# Reshaping a nanobody against a STAS-like domain

A lone tryptophan, the only one in the target's sequence, sits beside a tyrosine on a mostly helical surface of a STAS-like domain-containing protein from Alphaproteobacteria. Our binder, a nanobody of 121 residues, is modelled against this surface. All structures and outcomes here are computed predictions, and none has been checked by experiment.

Target sequence: MVITVLDHVPHCYTPQDGTVILALLRPAFARGQRITLSFSGVSDVPSSFINASLVPFVQAYGADWVKAHLVLTGVTRQVADMVRRCFANAERILEAA

Starting nanobody: QVQLVESGGGSVQAGGSLRLSCAASGVTFSEATIGWFRQAPGKQREFVAAIFAFSGSSYYADSVKGRFTITRDNAKNTMYLQMDSLKPEDTAVYYCNARVLESSGKIKIYWGQGTQVTVSS

A model of the two together, with the target as the first chain:
């Protein structure tokens, strides 16, 4: 299953943009499906977008599971680095609860 | 509605063992991140162990590694904490916990009522 981010949101700037992407991913992940998420056309993203779109799955399912079921394509270095940082931070927060 | 019910708490001498159970309704444990937290008198609640949704990967606080084992029985929708080589500092109320990703994208956290574990020297 392939989801292109810019097919569903005009840009990746806000938490609201992120929640649209989360809503597309959630039912597929609940079925255990592996998803390709394309960032084609996206040069950079703020942490607020990643924290609203992807991080809840790390918090709910763990980073290892998410990495096994989510393939990111069309990412710039900035997008890849932002995802990596947000995922690492999400894992540390789980233990603080 | 979600209910988490702990059982298996009690008193034991140092070096002994206990097994805690947490039975759930209203949440499917294989689809939630589930775990144990504990709170000793006068202290903040602290993490003990967890199992991630779907994968079933487990992880532990450093203070319990090698002594405690968390497991999940999906058919019974029940989680267990096997506690071996118990120490007086393990004395606490132990809480079952479930973390569920809602359709809104928010994480909803559910807690049980707690079960007392007392370890005498």
């Amino acid at each position: 299953m392939v989801i292109t981010v810019l097919d569903h949101v005009p840009h990746c700037y806000t938490p609201q943009d992120g929640t649209v992407i989360l809503a597309l991913l959630r039912p597929a992940f609940a079925r255990g499906q592996r998803i390709t998420l394309s960032f084609s056309g996206v040069s950079d993203v703020p942490s607020s977008f990643i924290n609203a779109s992807l991080v809840p799955f790390v918090q709910a399912y763990g980073a290892d599971w998410v990495k096994a079921h989510l393939v990111l394509t069309g990412v710039t270095r900035q997008v890849a680095d932002m995802v990596r940082r947000c995922f690492a931070n999400a894992e540390r927060i789980l233990e603080a609860a | 509605q979600v209910q988490l019910v702990e059982s298996g708490g009690g008193s034991v001498q140092a070096g002994g063992s206990l097994r805690l159970s947490c039975a759930a309704s209203g949440v499917t444990f294989s689809e939630a991140t589930i775990g144990w937290f504990r709170q000793a008198p006068g202290k903040q609640r602290e993490f003990v162990a967890a199992i991630f949704a779907f994968s079933g990967s487990s992880y532990y606080a450093d203070s319990v590694k090698g002594r405690f084992t968390i497991t999940r029985d999906n058919a019974k929708n029940t989680m267990y904490l096997q506690m071996d080589s118990l120490k007086p500092e393990d004395t606490a109320v132990y809480y079952c916990n479930a973390r569920v990703l809602e359709s809104s994208g928010k994480i909803k956290i559910y807690w049980g009522q707690g079960t007392q574990v007392t370890v005498s020297s």

Each variant is built from the best design so far, called the incumbent, and compared with it. Residues are numbered sequentially along each chain, without an antibody numbering scheme.

## The loops around the target's Ala60

The first variant changes leucine 101 to serine in the binder's CDR3. As far as predicted binding goes, this is detrimental. Leu101 rests against target Arg26, Pro56, Phe57 and Ala60, and its backbone hydrogen-bonds to Arg26. With serine, no reliable pose emerges. A small polar side chain probably leaves this largely hydrophobic patch uncovered, and the starting design remains the incumbent.

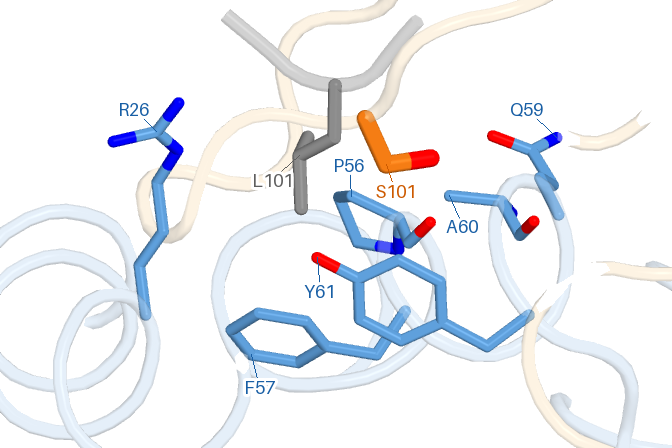
Leucine 101 to serine on the earlier pose, with the old side chain gray, the new one orange and target residues, including Arg26, Pro56 and Phe57, blue. Only one of the repeated predictions is pictured each time, with dashes for its possible hydrogen bonds; the text goes by what most predictions agree on, which may be fewer bonds.

Changing threonine 33 to alanine in CDR1 greatly improves predicted binding. Thr33 hydrogen-bonds to the backbone of target Ala60, whereas alanine simply packs against that residue. Binder Ala53 now forms a backbone-to-backbone hydrogen bond with Ala60, and binder Ile107 trades contact with Ala60 for target Pro56. The smaller side chain may let the backbones settle together, so giving up a hydrogen bond need not be costly. This variant becomes the incumbent.

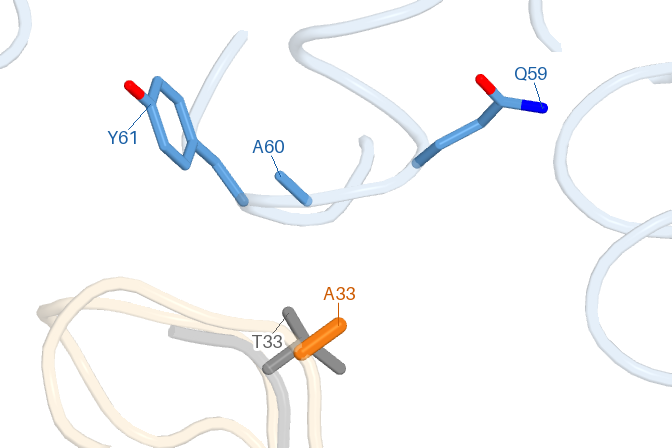
Threonine 33 to alanine, beside target Gln59, Ala60 and Tyr61.

Next comes isoleucine 107 to threonine in CDR3, and the expectation is that it weakens binding. Ile107 lies against target Pro56 and Gln59, while threonine only grazes Pro56. Binder Arg99 picks up contact with Gln59, but that apparently does not make up for the lost hydrocarbon surface. Isoleucine stays.

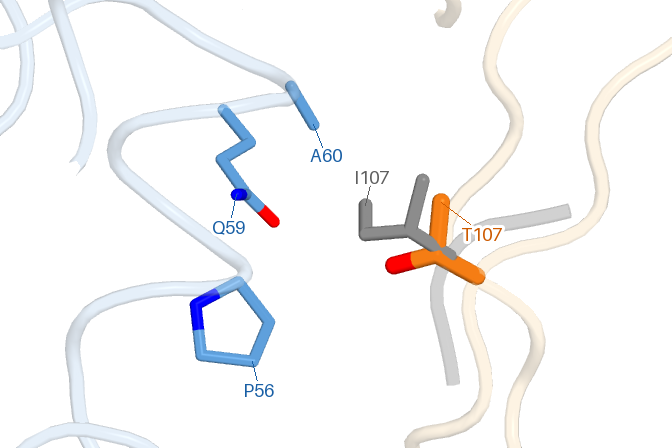
Isoleucine 107 to threonine, near target Pro56, Gln59 and Ala60.

One variant combines phenylalanine 52 to valine in CDR2 with serine 103 to glycine and glycine 105 to serine in CDR3. The computed verdict is sharply reduced binding. In the incumbent, Phe52 touches target Tyr61, Gly62 and Leu94, while Ser103 only brushes target Arg26, and Gly105 target Leu22 and Pro56. The variant cannot be placed with confidence and is dropped. Losing the aromatic ring is a plausible cause, though the mutations cannot be separated.

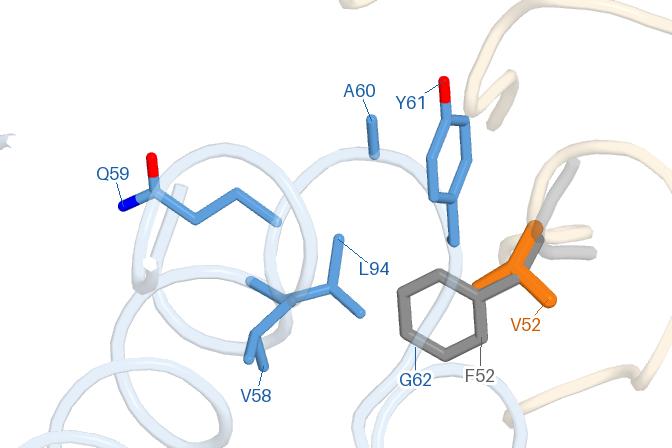
Phenylalanine 52 to valine, among target Tyr61, Gly62 and Leu94.

## CDR2 and CDR3 along the helices

What phenylalanine 54 to tyrosine, glycine 105 to arginine and isoleucine 107 to leucine do together, basically, is cut predicted binding severely. In CDR2, Phe54 meets target Tyr61 and Trp65, but tyrosine keeps only Tyr61. In CDR3, Arg105 reaches target Ala23, while Leu107 holds target Gln59 and loses Pro56. Framework Trp111 also leaves target Ala97. The scattered loss of nonpolar packing may explain the result, and the incumbent stands.

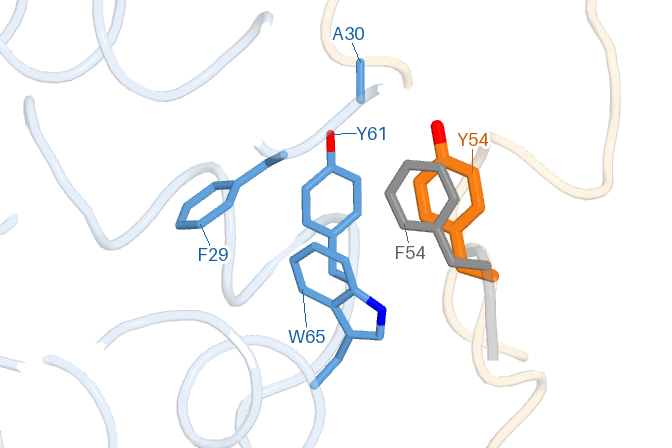
Phenylalanine 54 to tyrosine, facing target Phe29, Tyr61 and Trp65.

Now take alanine 32 to glycine in CDR1, tyrosine 59 to arginine in CDR2 and isoleucine 107 to leucine in CDR3. For modelled binding, the set is detrimental. Position 32 skims target Ala60 either way. Arg59 replaces the tyrosine's hydrogen bond and packing at target Glu95 with salt bridges to Glu91 and Glu95. However, Leu107 again misses target Pro56, and binder Ala53 loses its backbone bond to target Ala60 and its contact with Tyr61. New salt bridges do not guarantee a better interface, and these mutations are discarded.

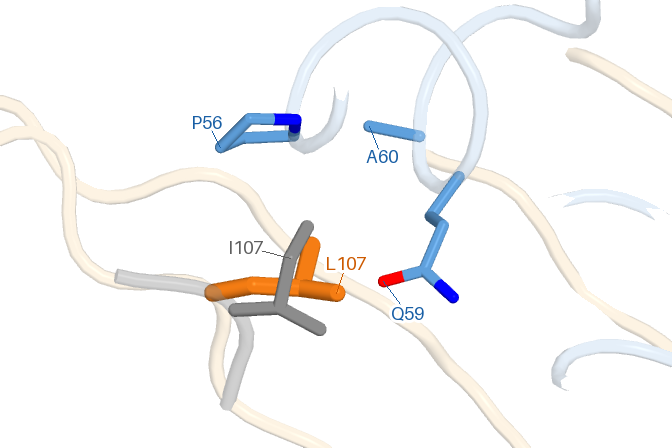
Isoleucine 107 to leucine, alongside target Pro56, Gln59 and Ala60.

Changing leucine 101 to phenylalanine weakens predicted binding. The ring keeps leucine's contacts with target Arg26, Pro56 and Phe57 and adds Leu22, Ala60 and Tyr61. Elsewhere, though, binder Phe54 leaves target Trp65, and binder Ile107 leaves target Gln59. The extra bulk may disturb the seating of the loops. Read alongside the serine variant, this suggests that a medium-sized hydrophobic residue fits best, and leucine is retained.

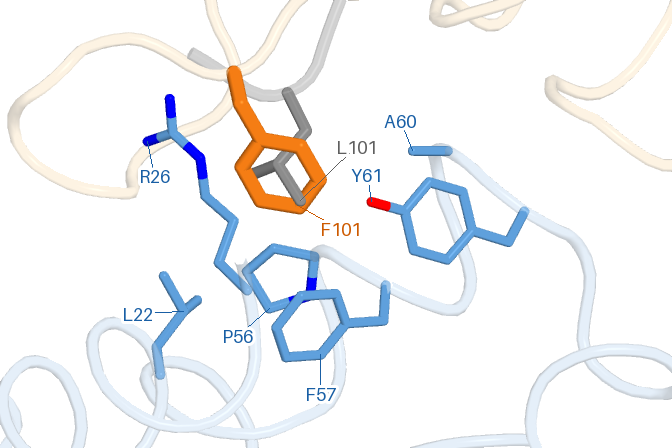
Leucine 101 to phenylalanine, surrounded by target Leu22, Arg26, Pro56, Phe57 and Tyr61.

For phenylalanine 52 to histidine, phenylalanine 54 to isoleucine and glycine 105 to threonine, the prediction is much weaker binding. The incumbent's CDR2 phenylalanines together cover target Tyr61, Gly62, Trp65 and Leu94. The variant makes one more polar, removes the other's ring and adds bulk in CDR3 near target Leu22 and Pro56. Any of these could matter, but there is no trustworthy pose to inspect. None is kept.

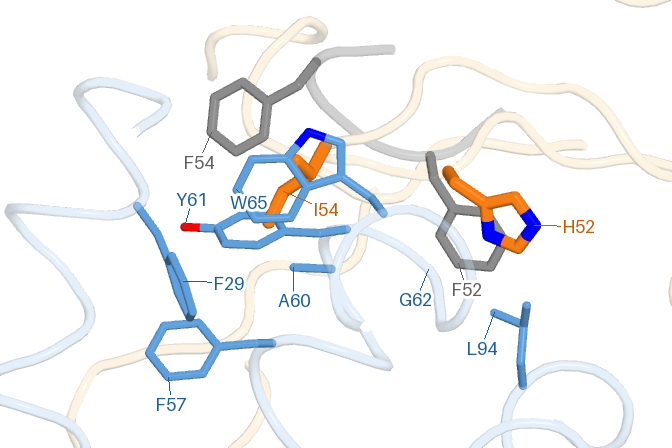
Phenylalanine 52 to histidine and phenylalanine 54 to isoleucine, laid on the earlier pose by target Tyr61, Trp65 and Leu94.

## Between the target's Gln59 and its C-terminal helix

The computed verdict on arginine 99 to isoleucine, near the base of CDR3, is greatly reduced binding. Arg99 leans on target Leu94, whereas isoleucine makes only glancing contact with Gln59, Ala60 and Leu94. Binder Phe54 also loses target Trp65. A hydrophobic residue might seem a natural partner for a leucine, but this shorter, branched one appears to lack the reach. The incumbent is unchanged.

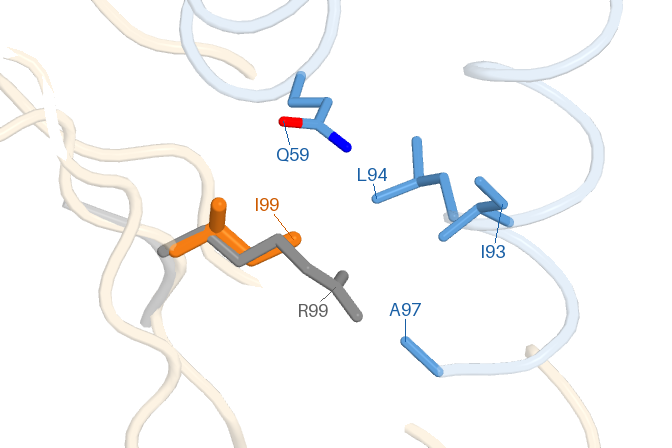
Arginine 99 to isoleucine, near target Gln59, Leu94 and Ala97.

What phenylalanine 52 to tyrosine, arginine 99 to glutamine and isoleucine 107 to valine do jointly is boost predicted binding. Tyr52 preserves the ring's contacts with target Tyr61, Gly62 and Leu94 and adds Gln59. Gln99 still touches target Leu94, and now hydrogen-bonds to its backbone and to target Gln59. Val107 retains target Pro56 and Gln59, and framework Phe37 gains target Glu95.

Glutamine's amide can both donate and accept hydrogen bonds, which may suit it to bridging these helices, although this variant alone cannot assign credit. All three mutations enter the new incumbent.

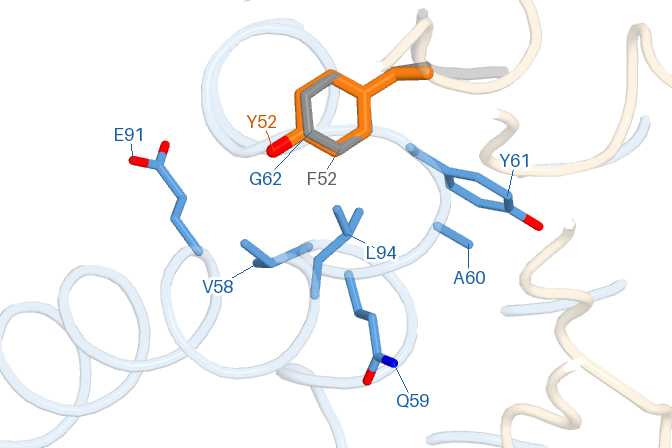
Phenylalanine 52 to tyrosine, against target Gln59, Tyr61, Gly62 and Leu94.

Within CDR2, the next variant changes alanine 50 to leucine, phenylalanine 54 to leucine and tyrosine 59 to methionine. As far as computed binding goes, it is detrimental. Locally little seems amiss: Leu50 makes fuller contact with target Leu94, Leu54 keeps target Tyr61 and Trp65, and Met59 keeps target Glu95. The cost may lie farther away, since binder Gln99 loses its hydrogen bonds and binder Phe37 parts from Glu95. The variant is set aside.

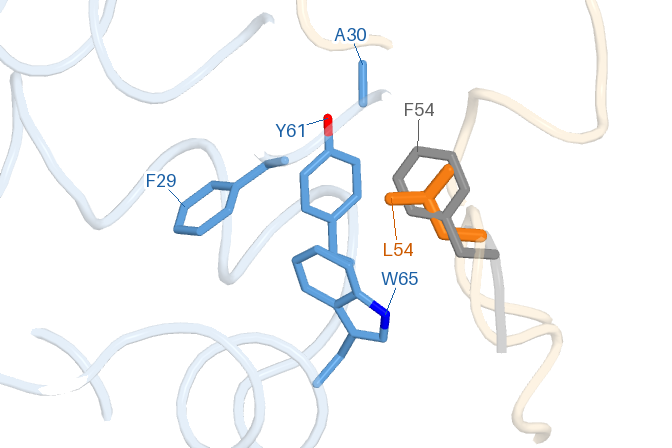
Phenylalanine 54 to leucine, beside target Phe29, Tyr61 and Trp65.

Reverting glutamine 99 to arginine greatly weakens predicted binding. Arginine still touches target Leu94, but the hydrogen bonds to its backbone and to target Gln59 disappear. In the framework, Phe37 loses target Glu95 and Trp111 loses target Ala97. Undoing a single mutation is how to test its share in a combined gain, and here it shows that the incumbent depends on Gln99, which stays.

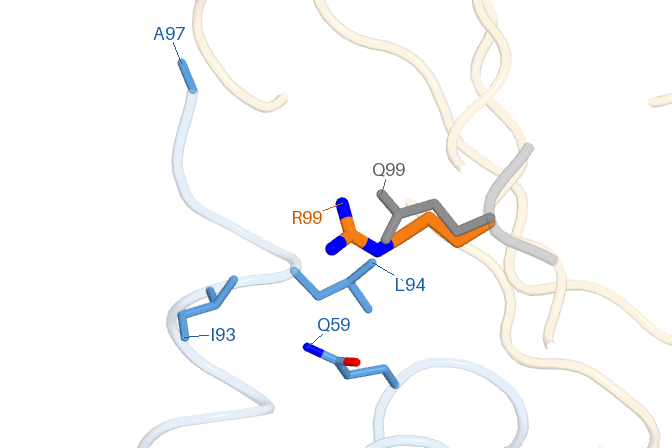
Glutamine 99 to arginine, with target Gln59, Ile93, Leu94 and Ala97.

When alanine 53 to proline and lysine 108 to tyrosine accompany glutamine 99 to arginine, the expectation is far weaker binding. The pose shifts, with Arg99 now bonding to the backbone of target Ala60 and framework Phe37 leaving target Glu95 and Ala97. Pro53 keeps target Tyr61 but loses the backbone bond to Ala60, consistent with proline having no amide hydrogen to donate. CDR3 position 108 makes no lasting target contact with either side chain. The incumbent holds.

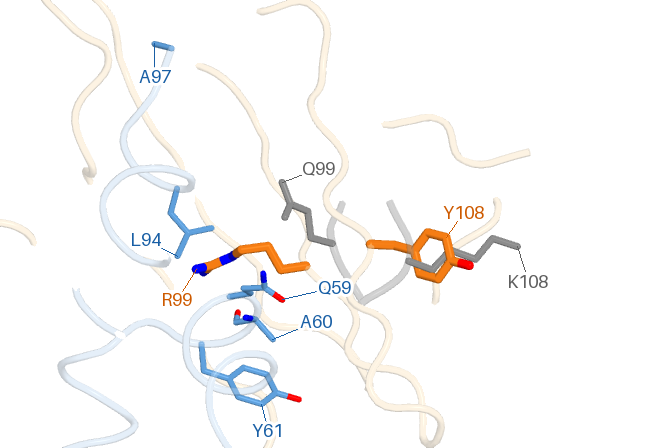
Glutamine 99 to arginine and lysine 108 to tyrosine, shown with target Gln59, Ala60 and Leu94.

The modelled verdict on tyrosine 59 to phenylalanine in CDR2 is improved binding. The tyrosine lies against target Glu95, and phenylalanine extends that contact to Leu94. The backbone of binder Glu102 also regains a hydrogen bond to target Arg26. Removing the hydroxyl may let the ring sit more snugly on the nonpolar parts of the helix. This mutation is carried forward into the incumbent.

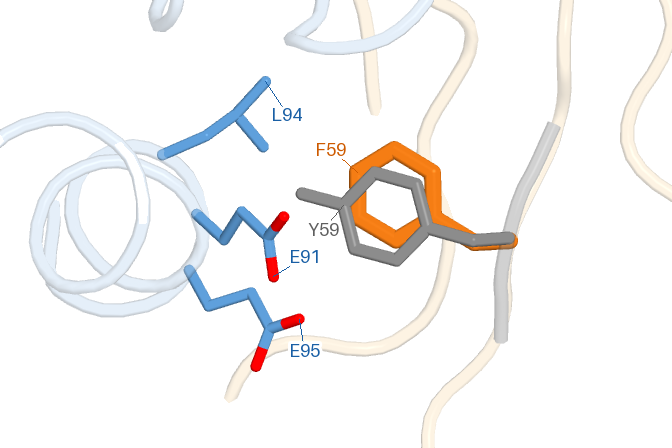
Tyrosine 59 to phenylalanine, next to target Glu91, Leu94 and Glu95.

What glutamine 99 to valine does, basically, is reduce predicted binding by a wide margin. Valine maintains contact with target Leu94, but its side chain cannot hydrogen-bond to that residue's backbone or to target Gln59. With no other contact changes apparent, this is good evidence that the polar links matter. Glutamine is kept.

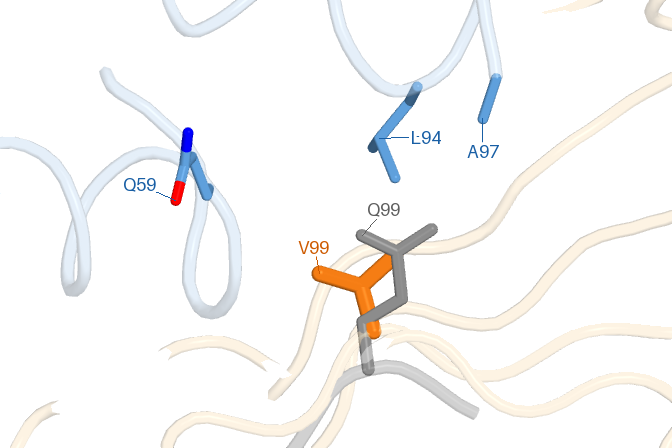
Glutamine 99 to valine, near target Gln59, Leu94 and Ala97.

## CDR3 from the target's Arg26 to its Leu94

As far as predicted binding goes, glutamate 102 to aspartate is roughly neutral. Either residue hydrogen-bonds to target Arg26 through its own backbone, which probably explains why shortening the acidic side chain matters so little. The incumbent keeps Glu102.

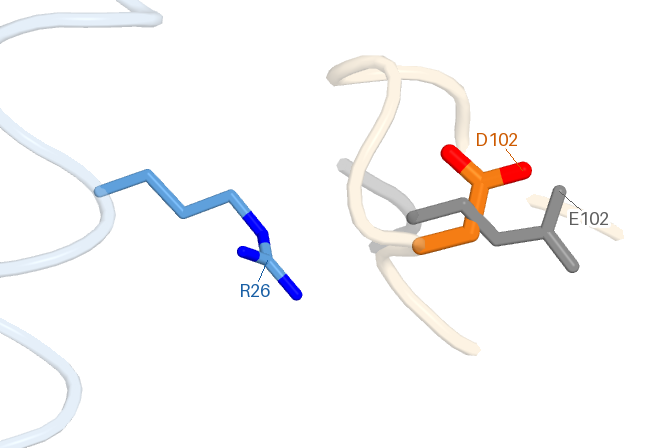
Glutamate 102 to aspartate, beside target Arg26.

Tried again with Phe59 now in the binder, glutamine 99 to arginine weakens modelled binding severely. As before, contact with target Leu94 survives, the hydrogen bonds to target Gln59 and the Leu94 backbone vanish, and binder Phe37 loses target Glu95. The change in CDR2 evidently does not relax the preference for glutamine, which remains.

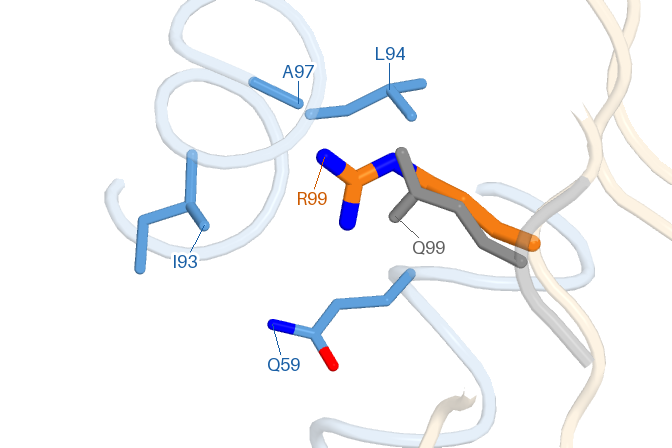
Glutamine 99 to arginine, among target Gln59, Ile93, Leu94 and Ala97.

For phenylalanine 59 to isoleucine, leucine 101 to tyrosine and glycine 105 to serine, the computed forecast is much weaker binding. In the incumbent, Phe59 covers target Leu94 and Glu95, Leu101 meets target Pro56 and Phe57 while bonding to Arg26, and Gly105 just skirts target Leu22 and Pro56. The variant yields no dependable pose and is rejected. A bulky ring at 101 is one suspect, given the phenylalanine result there, but the other mutations may contribute.

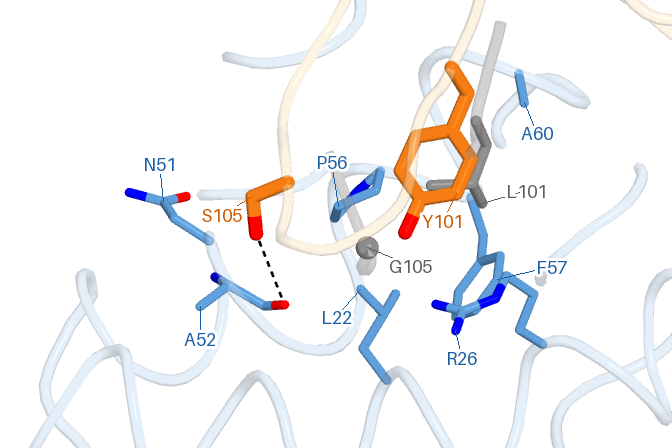
Leucine 101 to tyrosine and glycine 105 to serine, laid on the earlier pose near target Leu22, Arg26, Pro56 and Phe57.

## The whole interface

The best design overall carries threonine 33 to alanine, phenylalanine 52 to tyrosine, tyrosine 59 to phenylalanine, arginine 99 to glutamine and isoleucine 107 to valine. Its interface is modelled with confidence, and it is predicted to bind far better than the starting nanobody.

Final sequence: QVQLVESGGGSVQAGGSLRLSCAASGVTFSEAAIGWFRQAPGKQREFVAAIYAFSGSSFYADSVKGRFTITRDNAKNTMYLQMDSLKPEDTAVYYCNAQVLESSGKVKIYWGQGTQVTVSS

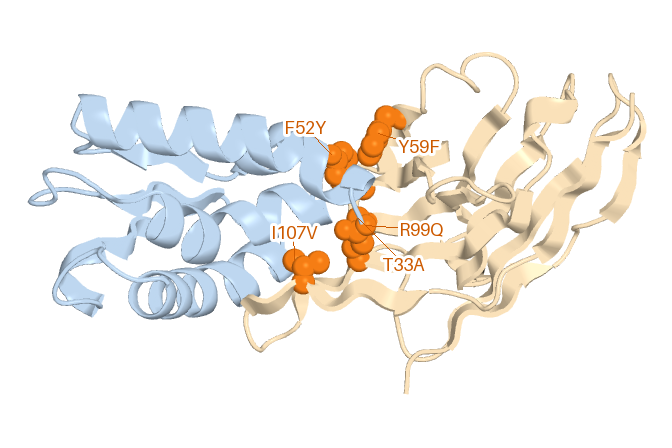
The final complex, with the target pale blue, the binder pale orange and the side chains that differ from the start as orange spheres.

The predictions favor a binder that combines close nonpolar packing with well-placed hydrogen bonds. The clearest preference is glutamine at binder position 99, linking target Gln59 to the Leu94 backbone. A small alanine is favored at 33, apparently helping binder Ala53 bond to the backbone of target Ala60. Leucine at 101 suits target Pro56 and Phe57, and phenylalanine at 59 suits target Leu94 and Glu95. Isoleucine or valine at 107 covers target Pro56 and Gln59.

The favored design also has tyrosine at 52 and phenylalanine at 54 around target Tyr61, with the latter reaching Trp65, though the evidence for these comes only from combined mutations. Binder Phe37, Phe47, Ile109 and Trp111 line the target's C-terminal end and remain untested.

The predictions argue against arginine or a branched aliphatic residue at 99, serine or an aromatic ring at 101, and threonine at 107. More tentatively, they discourage proline at 53 and replacing Gly105, changes seen only in company with others. Across the site, they favor side chains that fit their own patch while leaving the rest of the interface seated.